# Redesigning a nanobody interface, round by round

The target is a polymerase nucleotidyl transferase domain-containing protein, possibly one domain of it.

Target sequence: MPVRSLNSSVLKWPDKEAAVLSLLEWTKEIVKNRDDIVKVGYFGSYARGDWGVGSDLDIIVIVKKSEIPFDKRSAEWDTEGISVPVDLLVYTEEEYENMKTSNSGFCRAIEKEVEWIYPY

Starting nanobody, numbered sequentially along the chain: DVQLQESGGGLVQAGGSLRLSCAASGSLSSFVFKGWWRQAPGKEREFVARINRSGSTYLADSVKGRFTISIDSAENTLALQMNRLKPEDTAVYYCFAIGANDYWGQGTQVTVSS

Here is the predicted structure of the unmutated complex.
């Protein structure tokens, strides 16, 4: 049976809640066709709750491996299903673990805020 | 298949408090988002509050400072503490759980009299 979505036209969400829900729906779609996705999360203003009109949704995806250079990865991803502009970061599992062990200030900031939505 | 069942609704005077509970037949900790929405007669459904799997909470502006959302892991229940209730809080309140699949309950009536 089809699963009823809370992001349907019958249920009206505030704009920021709708954006976060659209990310979850997008995640459900991408994991149907891939088995290499380790984690998906959001951070930044949407995770802190202090977003403003026009804020980008900051997304982080962890994949098992990638042959694509880091600075070109986000262009390979179709984010059409997400209802607001996105800033997408795609790390390999090894890259992300290395950032954590190297005490990266950027990684610490992400880890403080991130809301992981996948795995479910 | 998860079943959600709300309780704790009723009639209360303005300024009073109520605590809603939502019991789940499956583990609430496995859902990415859990929360409440409400619908007053003749109005569209309105988001009230959610709690993420991380424990972070988000409340609608209309209820910030008055409502608190929490999870009791031992009882596997989602709660909405509603303080300083106003007549405009009168609605049917629905709990929801969102993850791989989405679920919501059948609702509990809250009526706030002046």
């Amino acid at each position: 049976m089809p699963v009823r979505s809370l992001n349907s036209s019958v249920l009206k969400w505030p704009d920021k809640e709708a954006a976060v829900l659209s990310l979850l729906e997008w995640t459900k779609e991408i994991v149907k066709n891939r088995d290499d996705i380790v984690k998906v999360g959001y951070f930044g203003s949407y995770a802190r709750g202090d977003w403003g009109v026009g804020s980008d949704l900051d997304i982080i995806v962890i994949v098992k491996k990638s042959e694509i250079p880091f600075d070109k990865r986000s262009a390979e991803w179709d984010t059409e299903g997400i209802s607001v502009p996105v800033d997408l970061l795609v790390y390999t599992e090894e890259e992300y673990e290395n950032m954590k062990t190297s005490n990266s200030g950027f990684c610490r900031a992400i880890e403080k805020e991130v809301e992981w939505i996948y795995p479910y | 298949d998860v079943q959600l069942q709300e309780s704790g609704g009723g009639l209360v005077q303005a300024g009073g408090s109520l605590r809603l509970s939502c019991a789940a037949s499956g583990s609430l900790s496995s859902f990415v988002f859990k929360g409440w929405w409400r619908q007053a007669p003749g109005k569209e459904r309105e988001f009230v509050a959610r709690i993420n799997r991380s424990g972070s909470t988000y409340l609608a502006d209309s209820v910030k400072g008055r409502f608190t959302i929490s999870i009791d892991s031992a009882e596997n229940t989602l709660a909405l503490q509603m303080n300083r209730l106003k007549p405009e809080d009168t609605a049917v309140y629905y709990c929801f759980a969102i993850g791989a699949n989405d679920y919501w309950g059948q609702g509990t009536q809250v009526t706030v009299s002046s």

All structures and binding outcomes here are computed predictions, untested by experiment.

## CDR3 and its companion loops

Q: What does Arg53Trp/Asn101Leu do to the nanobody in round 1?

A: It scores far below the starting design, which remains the incumbent. Arg53, in CDR2, hydrogen-bonds to the backbone of target Trp116, Pro119 and Tyr120, while Asn101, in CDR3, has no stable partner. The variant cannot be placed reliably, perhaps because tryptophan lacks arginine's multiple hydrogen-bond donors.

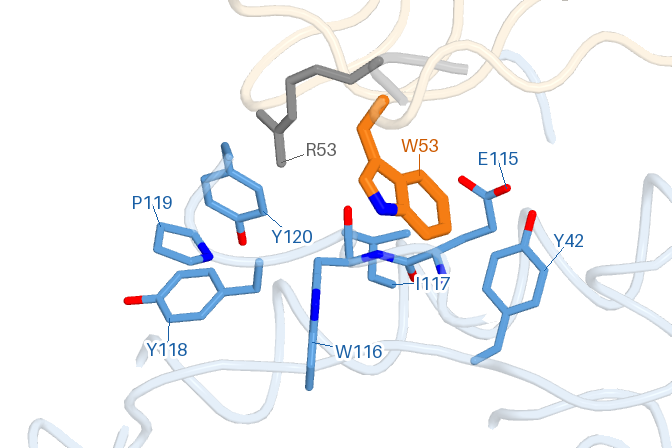
Arg53Trp overlaid on the earlier pose near target Trp116, Pro119 and Tyr120, with the old side chain gray, the new orange and target residues blue. Dashes in these pictures mark polar contacts in a single prediction; a bond that most other predictions lack is treated as absent in the text.

Q: How does Phe96Lys/Asp102Gly, within CDR3, fare?

A: Far below the incumbent is where it scores. Both original residues rest against target Leu6; Phe96 also meets target Trp13, and Asp102 forms a salt bridge with target Lys28. No dependable binding mode emerges, and lysine probably suits that hydrophobic patch poorly.

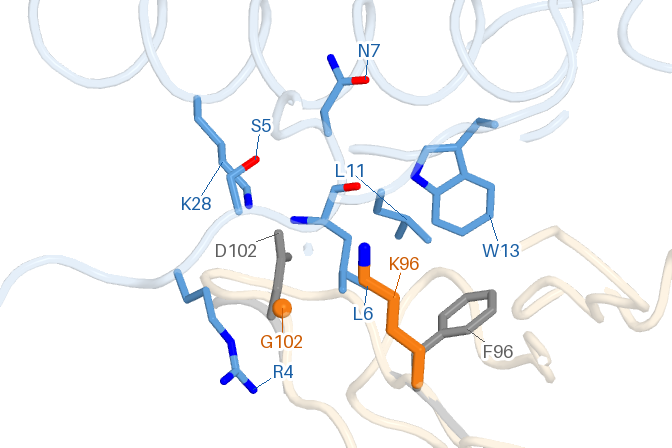
Phe96Lys/Asp102Gly overlaid on the earlier pose near target Leu6, Trp13 and Lys28.

Q: What about Phe33Leu/Asp102Val?

A: The pair scores far below the incumbent. Phe33, in CDR1, covers target Val20, Leu21, Leu24 and Ile117. Leucine offers less surface and valine cannot form a salt bridge; either could explain the variant's uncertain placement.

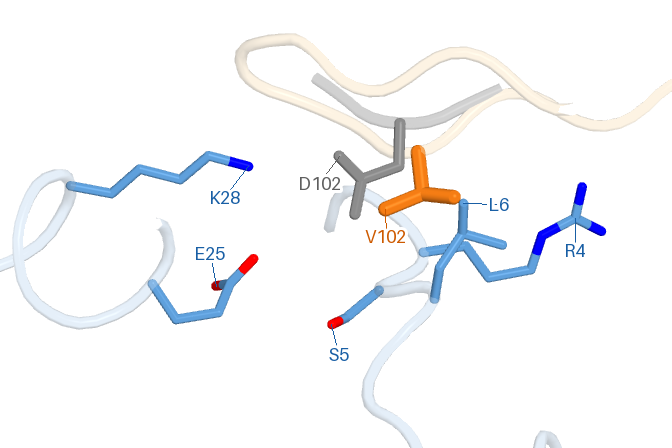
Asp102Val overlaid on the earlier pose near target Leu6 and Lys28.

Q: Where does Arg50His/Gly99Leu land?

A: It scores far below the incumbent. Arg50, in CDR2, pairs with target Glu17, and Gly99's backbone hydrogen-bonds to target Lys28. Leucine might restrict the CDR3 backbone, but without a trustworthy pose the cause stays open.

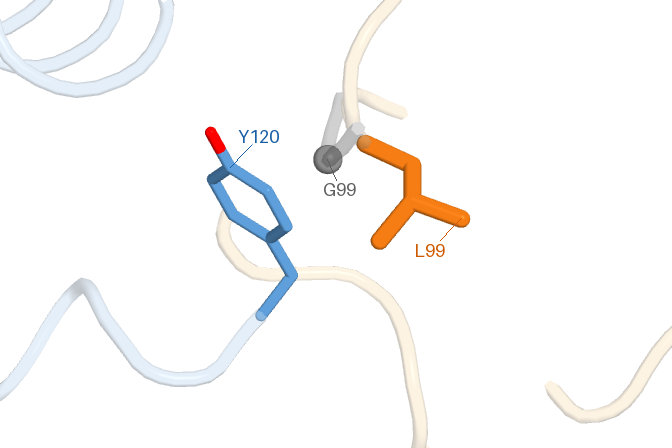
Gly99Leu overlaid on the earlier pose near target Tyr120.

Q: How does Ala100Arg/Asp102Ser compare?

A: This round also scores far below the incumbent. Ala100 lies against target Tyr120. The changes make CDR3 more positive near target Lys28, a possible reason why no clear pose is found.

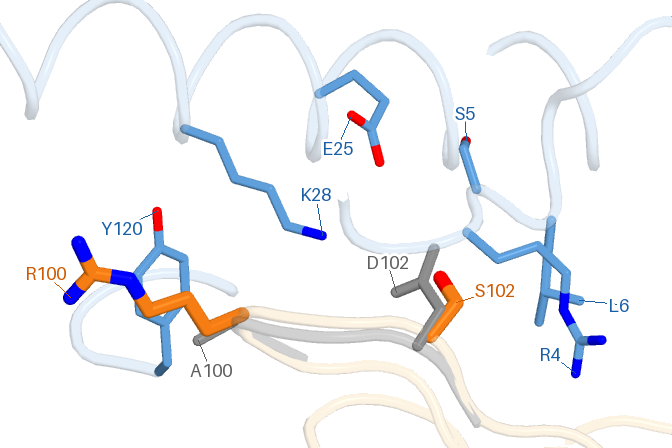
Ala100Arg/Asp102Ser overlaid on the earlier pose near target Lys28 and Tyr120.

Q: What follows from Val32Arg/Asp102Trp?

A: The variant scores far below the incumbent. Val32, in CDR1, touches target Ile117 and Tyr120. Both replacements are much bulkier, and the complex becomes uncertain. Every Asp102 replacement so far removes its charge, though always alongside another change.

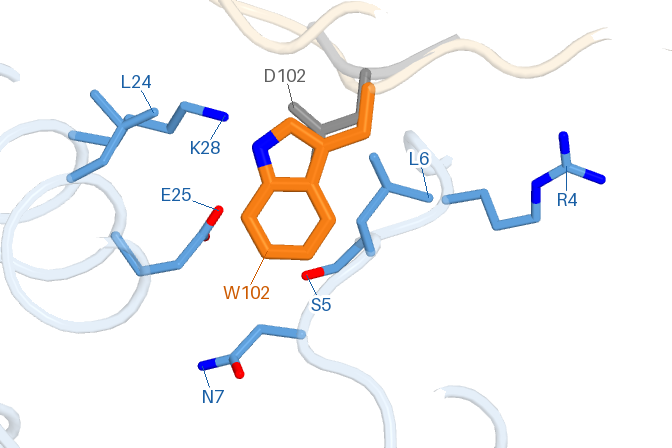
Asp102Trp overlaid on the earlier pose near target Leu6, Glu25 and Lys28.

Q: What happens with Arg53Phe/Ile98Tyr?

A: It scores far below the incumbent. Phenylalanine cannot supply Arg53's side-chain hydrogen bonds, and tyrosine may crowd Ile98's place against target Leu6 and Trp13. The model settles on no convincing arrangement.

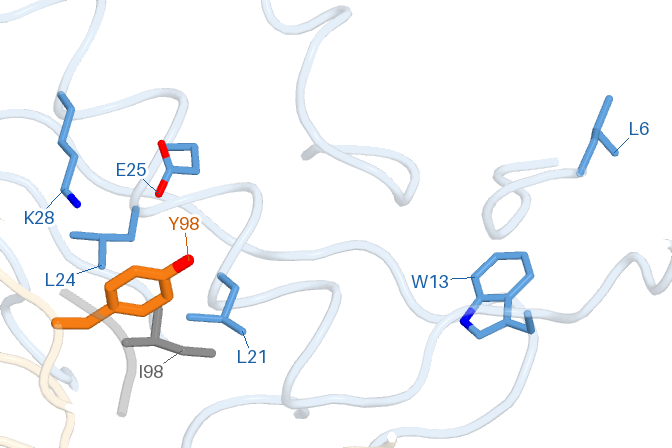
Ile98Tyr near target Leu6 and Trp13.

Q: And Val32Leu/Ile98Tyr/Gly99Asp?

A: Together they score far below the incumbent. All three enlarge residues already touching the target, and placement is again unreliable. Tyr98 is shared with the previous round, making it a suspect without isolating it.

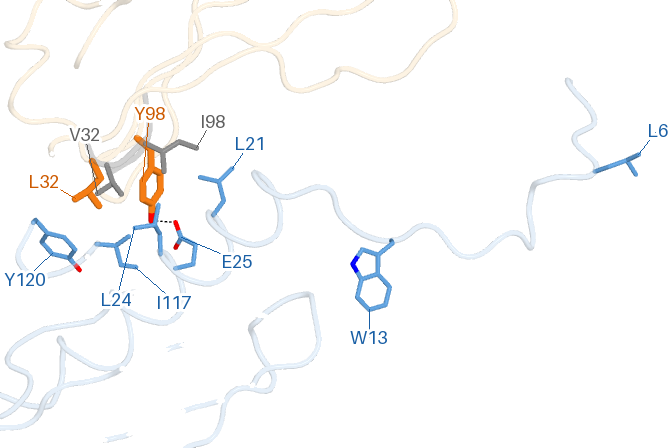
Val32Leu/Ile98Tyr near target Leu6, Trp13, Ile117 and Tyr120.

## CDR2, target Glu115 and neighboring sites

Q: What does Asn52Ser/Ser54Asn/Ser56Arg do in CDR2?

A: It scores above the incumbent and replaces it. All three original residues hydrogen-bond to target Glu115. Ser52 keeps that bond but drops one to target Tyr42. Asn54 lies against Glu115 and bonds to target Val114's backbone, while Arg56 only grazes target Ala47 and Glu115. CDR1 contacts also shift, so no single change earns the credit.

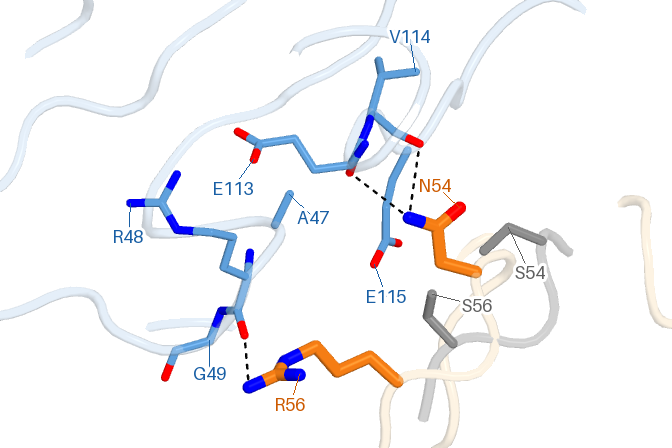
Ser54Asn/Ser56Arg near target Ala47, Val114 and Glu115.

Q: Building on that design, how does Tyr58Phe/Ala100Glu fare?

A: Scoring above the incumbent, it is carried forward. Tyr58, in CDR2, touches target Pro14; Phe58 meets target Glu17 as well. Glu100 keeps alanine's backbone bond to target Lys28 and contact with target Tyr120. The extra ring contact or negative charge near Lys28 may help.

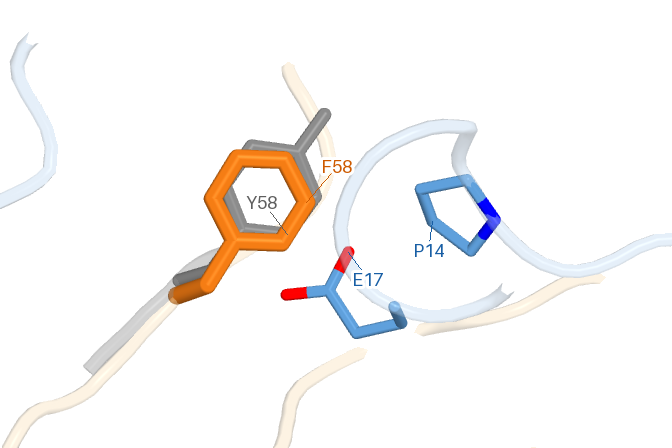
Tyr58Phe near target Pro14 and Glu17.

Q: What comes of Ser52His/Glu100Asn?

A: The result scores far below the new incumbent. His52 trades the hydrogen bond to target Glu115 for one to target Trp116's backbone, and Asn100 loses the bond to target Lys28. The nanobody shifts, possibly to accommodate the larger histidine.

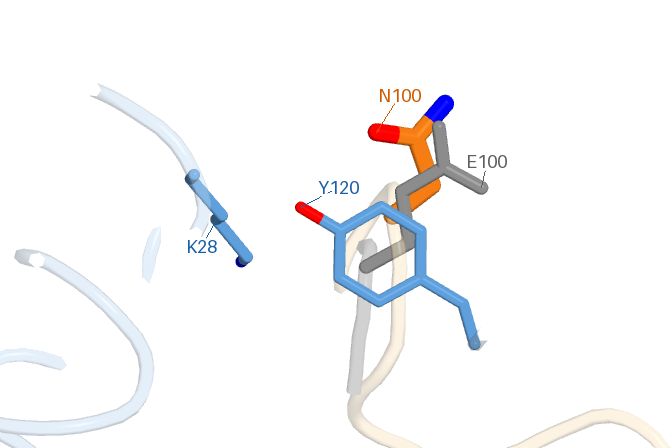
Glu100Asn near target Lys28 and Tyr120.

Q: How about Arg56Tyr/Glu100Phe?

A: These score far below the incumbent. There, Arg56 now forms a salt bridge with target Glu115 and bonds to the backbone of target Ala47, Lys112 and Glu113. Tyr56 merely touches Ala47. Phe100 retains Glu100's contacts, so losing arginine's network is the likelier cause.

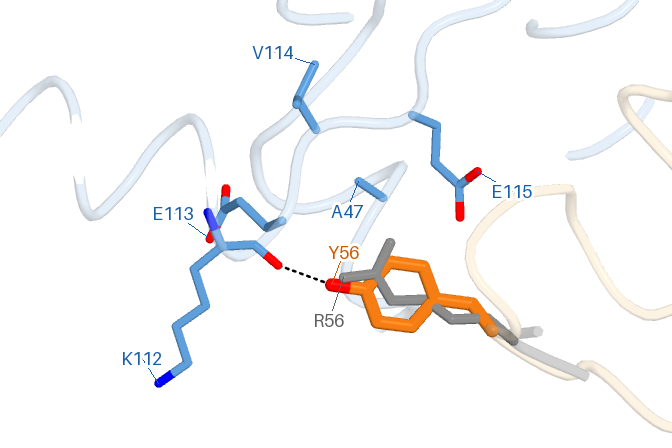
Arg56Tyr near target Ala47, Lys112, Glu113 and Glu115.

Q: Where does Arg53Tyr/Phe58Met leave the design?

A: It scores far below the incumbent. The changes remove the arginine bonded to the backbone of target Trp116 and Pro119, and the ring over target Pro14 and Glu17. No credible pose remains to separate their effects.

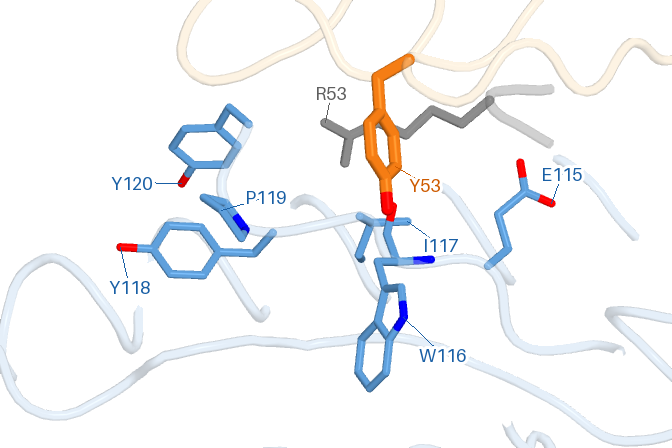
Arg53Tyr near target Trp116 and Pro119.

Q: What if the pair is Ser52Asp/Arg53Tyr?

A: Again the variant scores far below the incumbent. Aspartate puts a negative charge where serine bonded to target Glu115, which may repel. Its placement is unresolved, as with every aromatic replacement of Arg53.

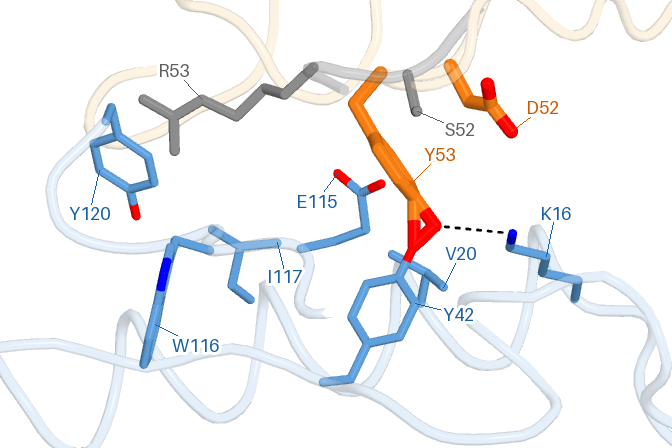
Ser52Asp/Arg53Tyr near target Glu115 and Trp116.

## CDR2 around target Glu17

Q: How does Arg50Ile/Ser52Tyr perform?

A: It scores below the incumbent. Ile50 still touches target Glu17 but loses the salt bridge. Tyr52 hydrogen-bonds to Glu17 instead of target Glu115, and the nanobody's Arg56 loses its own salt bridge. A bulky residue at 52 may disturb the network around Glu115.

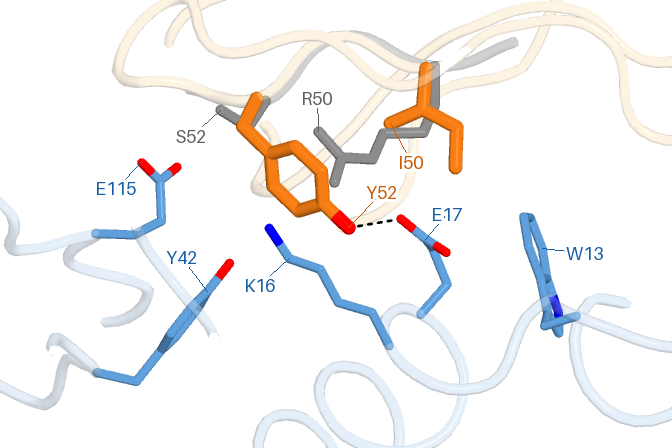
Arg50Ile/Ser52Tyr near target Lys16, Glu17 and Glu115.

Q: What is the effect of Asn54Leu/Phe58Asn?

A: The combination scores far below the incumbent. Leu54 stays against target Glu115 but loses the bond to target Val114's backbone. Asn58 gains a hydrogen bond to target Glu17 while leaving target Pro14. The new bond apparently cannot offset the losses.

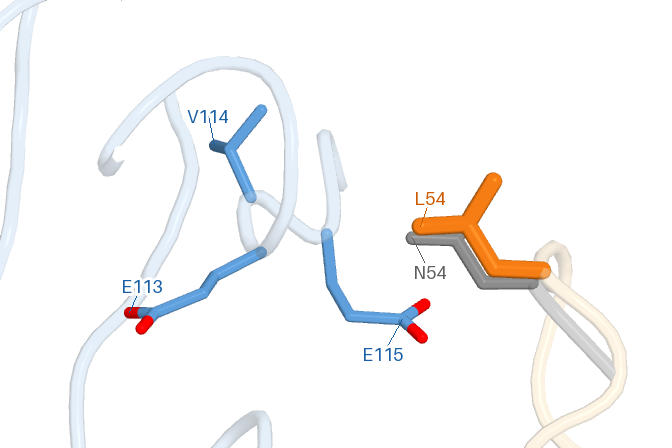
Asn54Leu near target Val114 and Glu115.

Q: What does Arg50Ser/Phe58His bring?

A: It scores above the incumbent and takes its place. Ser50 exchanges the salt bridge with target Glu17 for a hydrogen bond and removes a positive charge near target Lys16. His58 keeps a ring against target Pro14, reaches target Trp51 and also bonds to Glu17. Two hydrogen bonds with less repulsion may suit this mixed-charge surface.

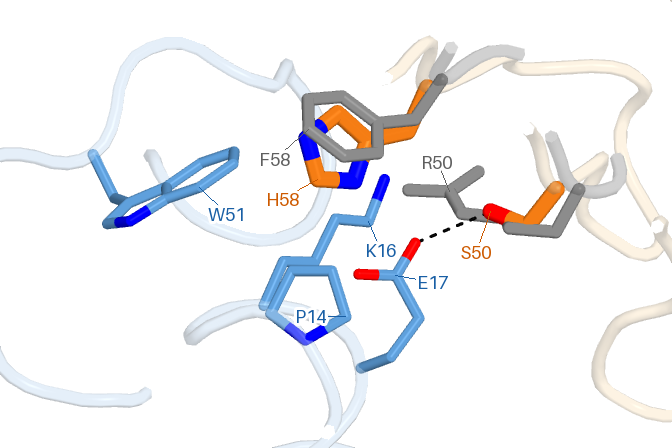
Arg50Ser/Phe58His near target Pro14, Lys16, Glu17 and Trp51.

## The whole interface

The best design carries Arg50Ser/Asn52Ser/Ser54Asn/Ser56Arg/Tyr58His/Ala100Glu. It scores far above the start, with a confidently predicted interface.

Final nanobody: DVQLQESGGGLVQAGGSLRLSCAASGSLSSFVFKGWWRQAPGKEREFVASISRNGRTHLADSVKGRFTISIDSAENTLALQMNRLKPEDTAVYYCFAIGENDYWGQGTQVTVSS

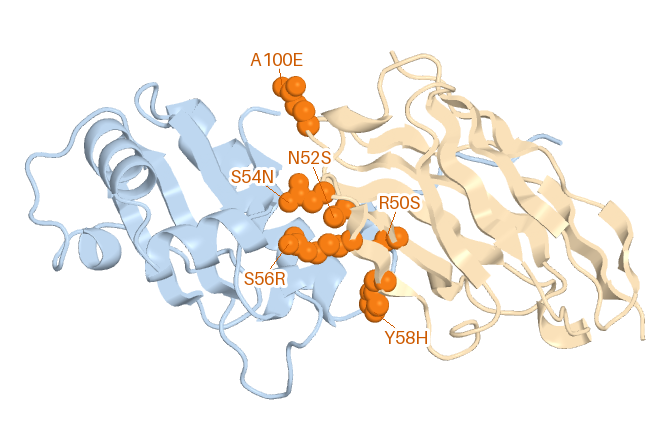
The final complex, with the target pale blue, the nanobody pale orange and side chains differing from the start as orange spheres.

Although no change was tested alone, the predictions favor a polar CDR2. Around target Glu115, that means a small hydroxyl at nanobody position 52, an amide at 54 and arginine at 56, with Arg53 bonding to the nearby target backbone. At target Glu17, they favor serine at 50 and a ring at 58, best as hydrogen-bonding histidine.

They also favor keeping the nanobody's hydrophobic contacts: Val32 and Phe33 over target Val20, Leu24 and Ile117, and Trp37, Phe47, Phe96, Ile98 and Trp104 around target Trp13. In CDR3, Gly99 and Glu100 offer their backbones to target Lys28, and Asp102 ends up hydrogen-bonded to target Ser8.

The predictions disfavor variants with aromatics at nanobody positions 53, 56 or 98, bulk or negative charge at 52, no ring at 58, added positive charge in CDR3, or replacements of Gly99 or Asp102.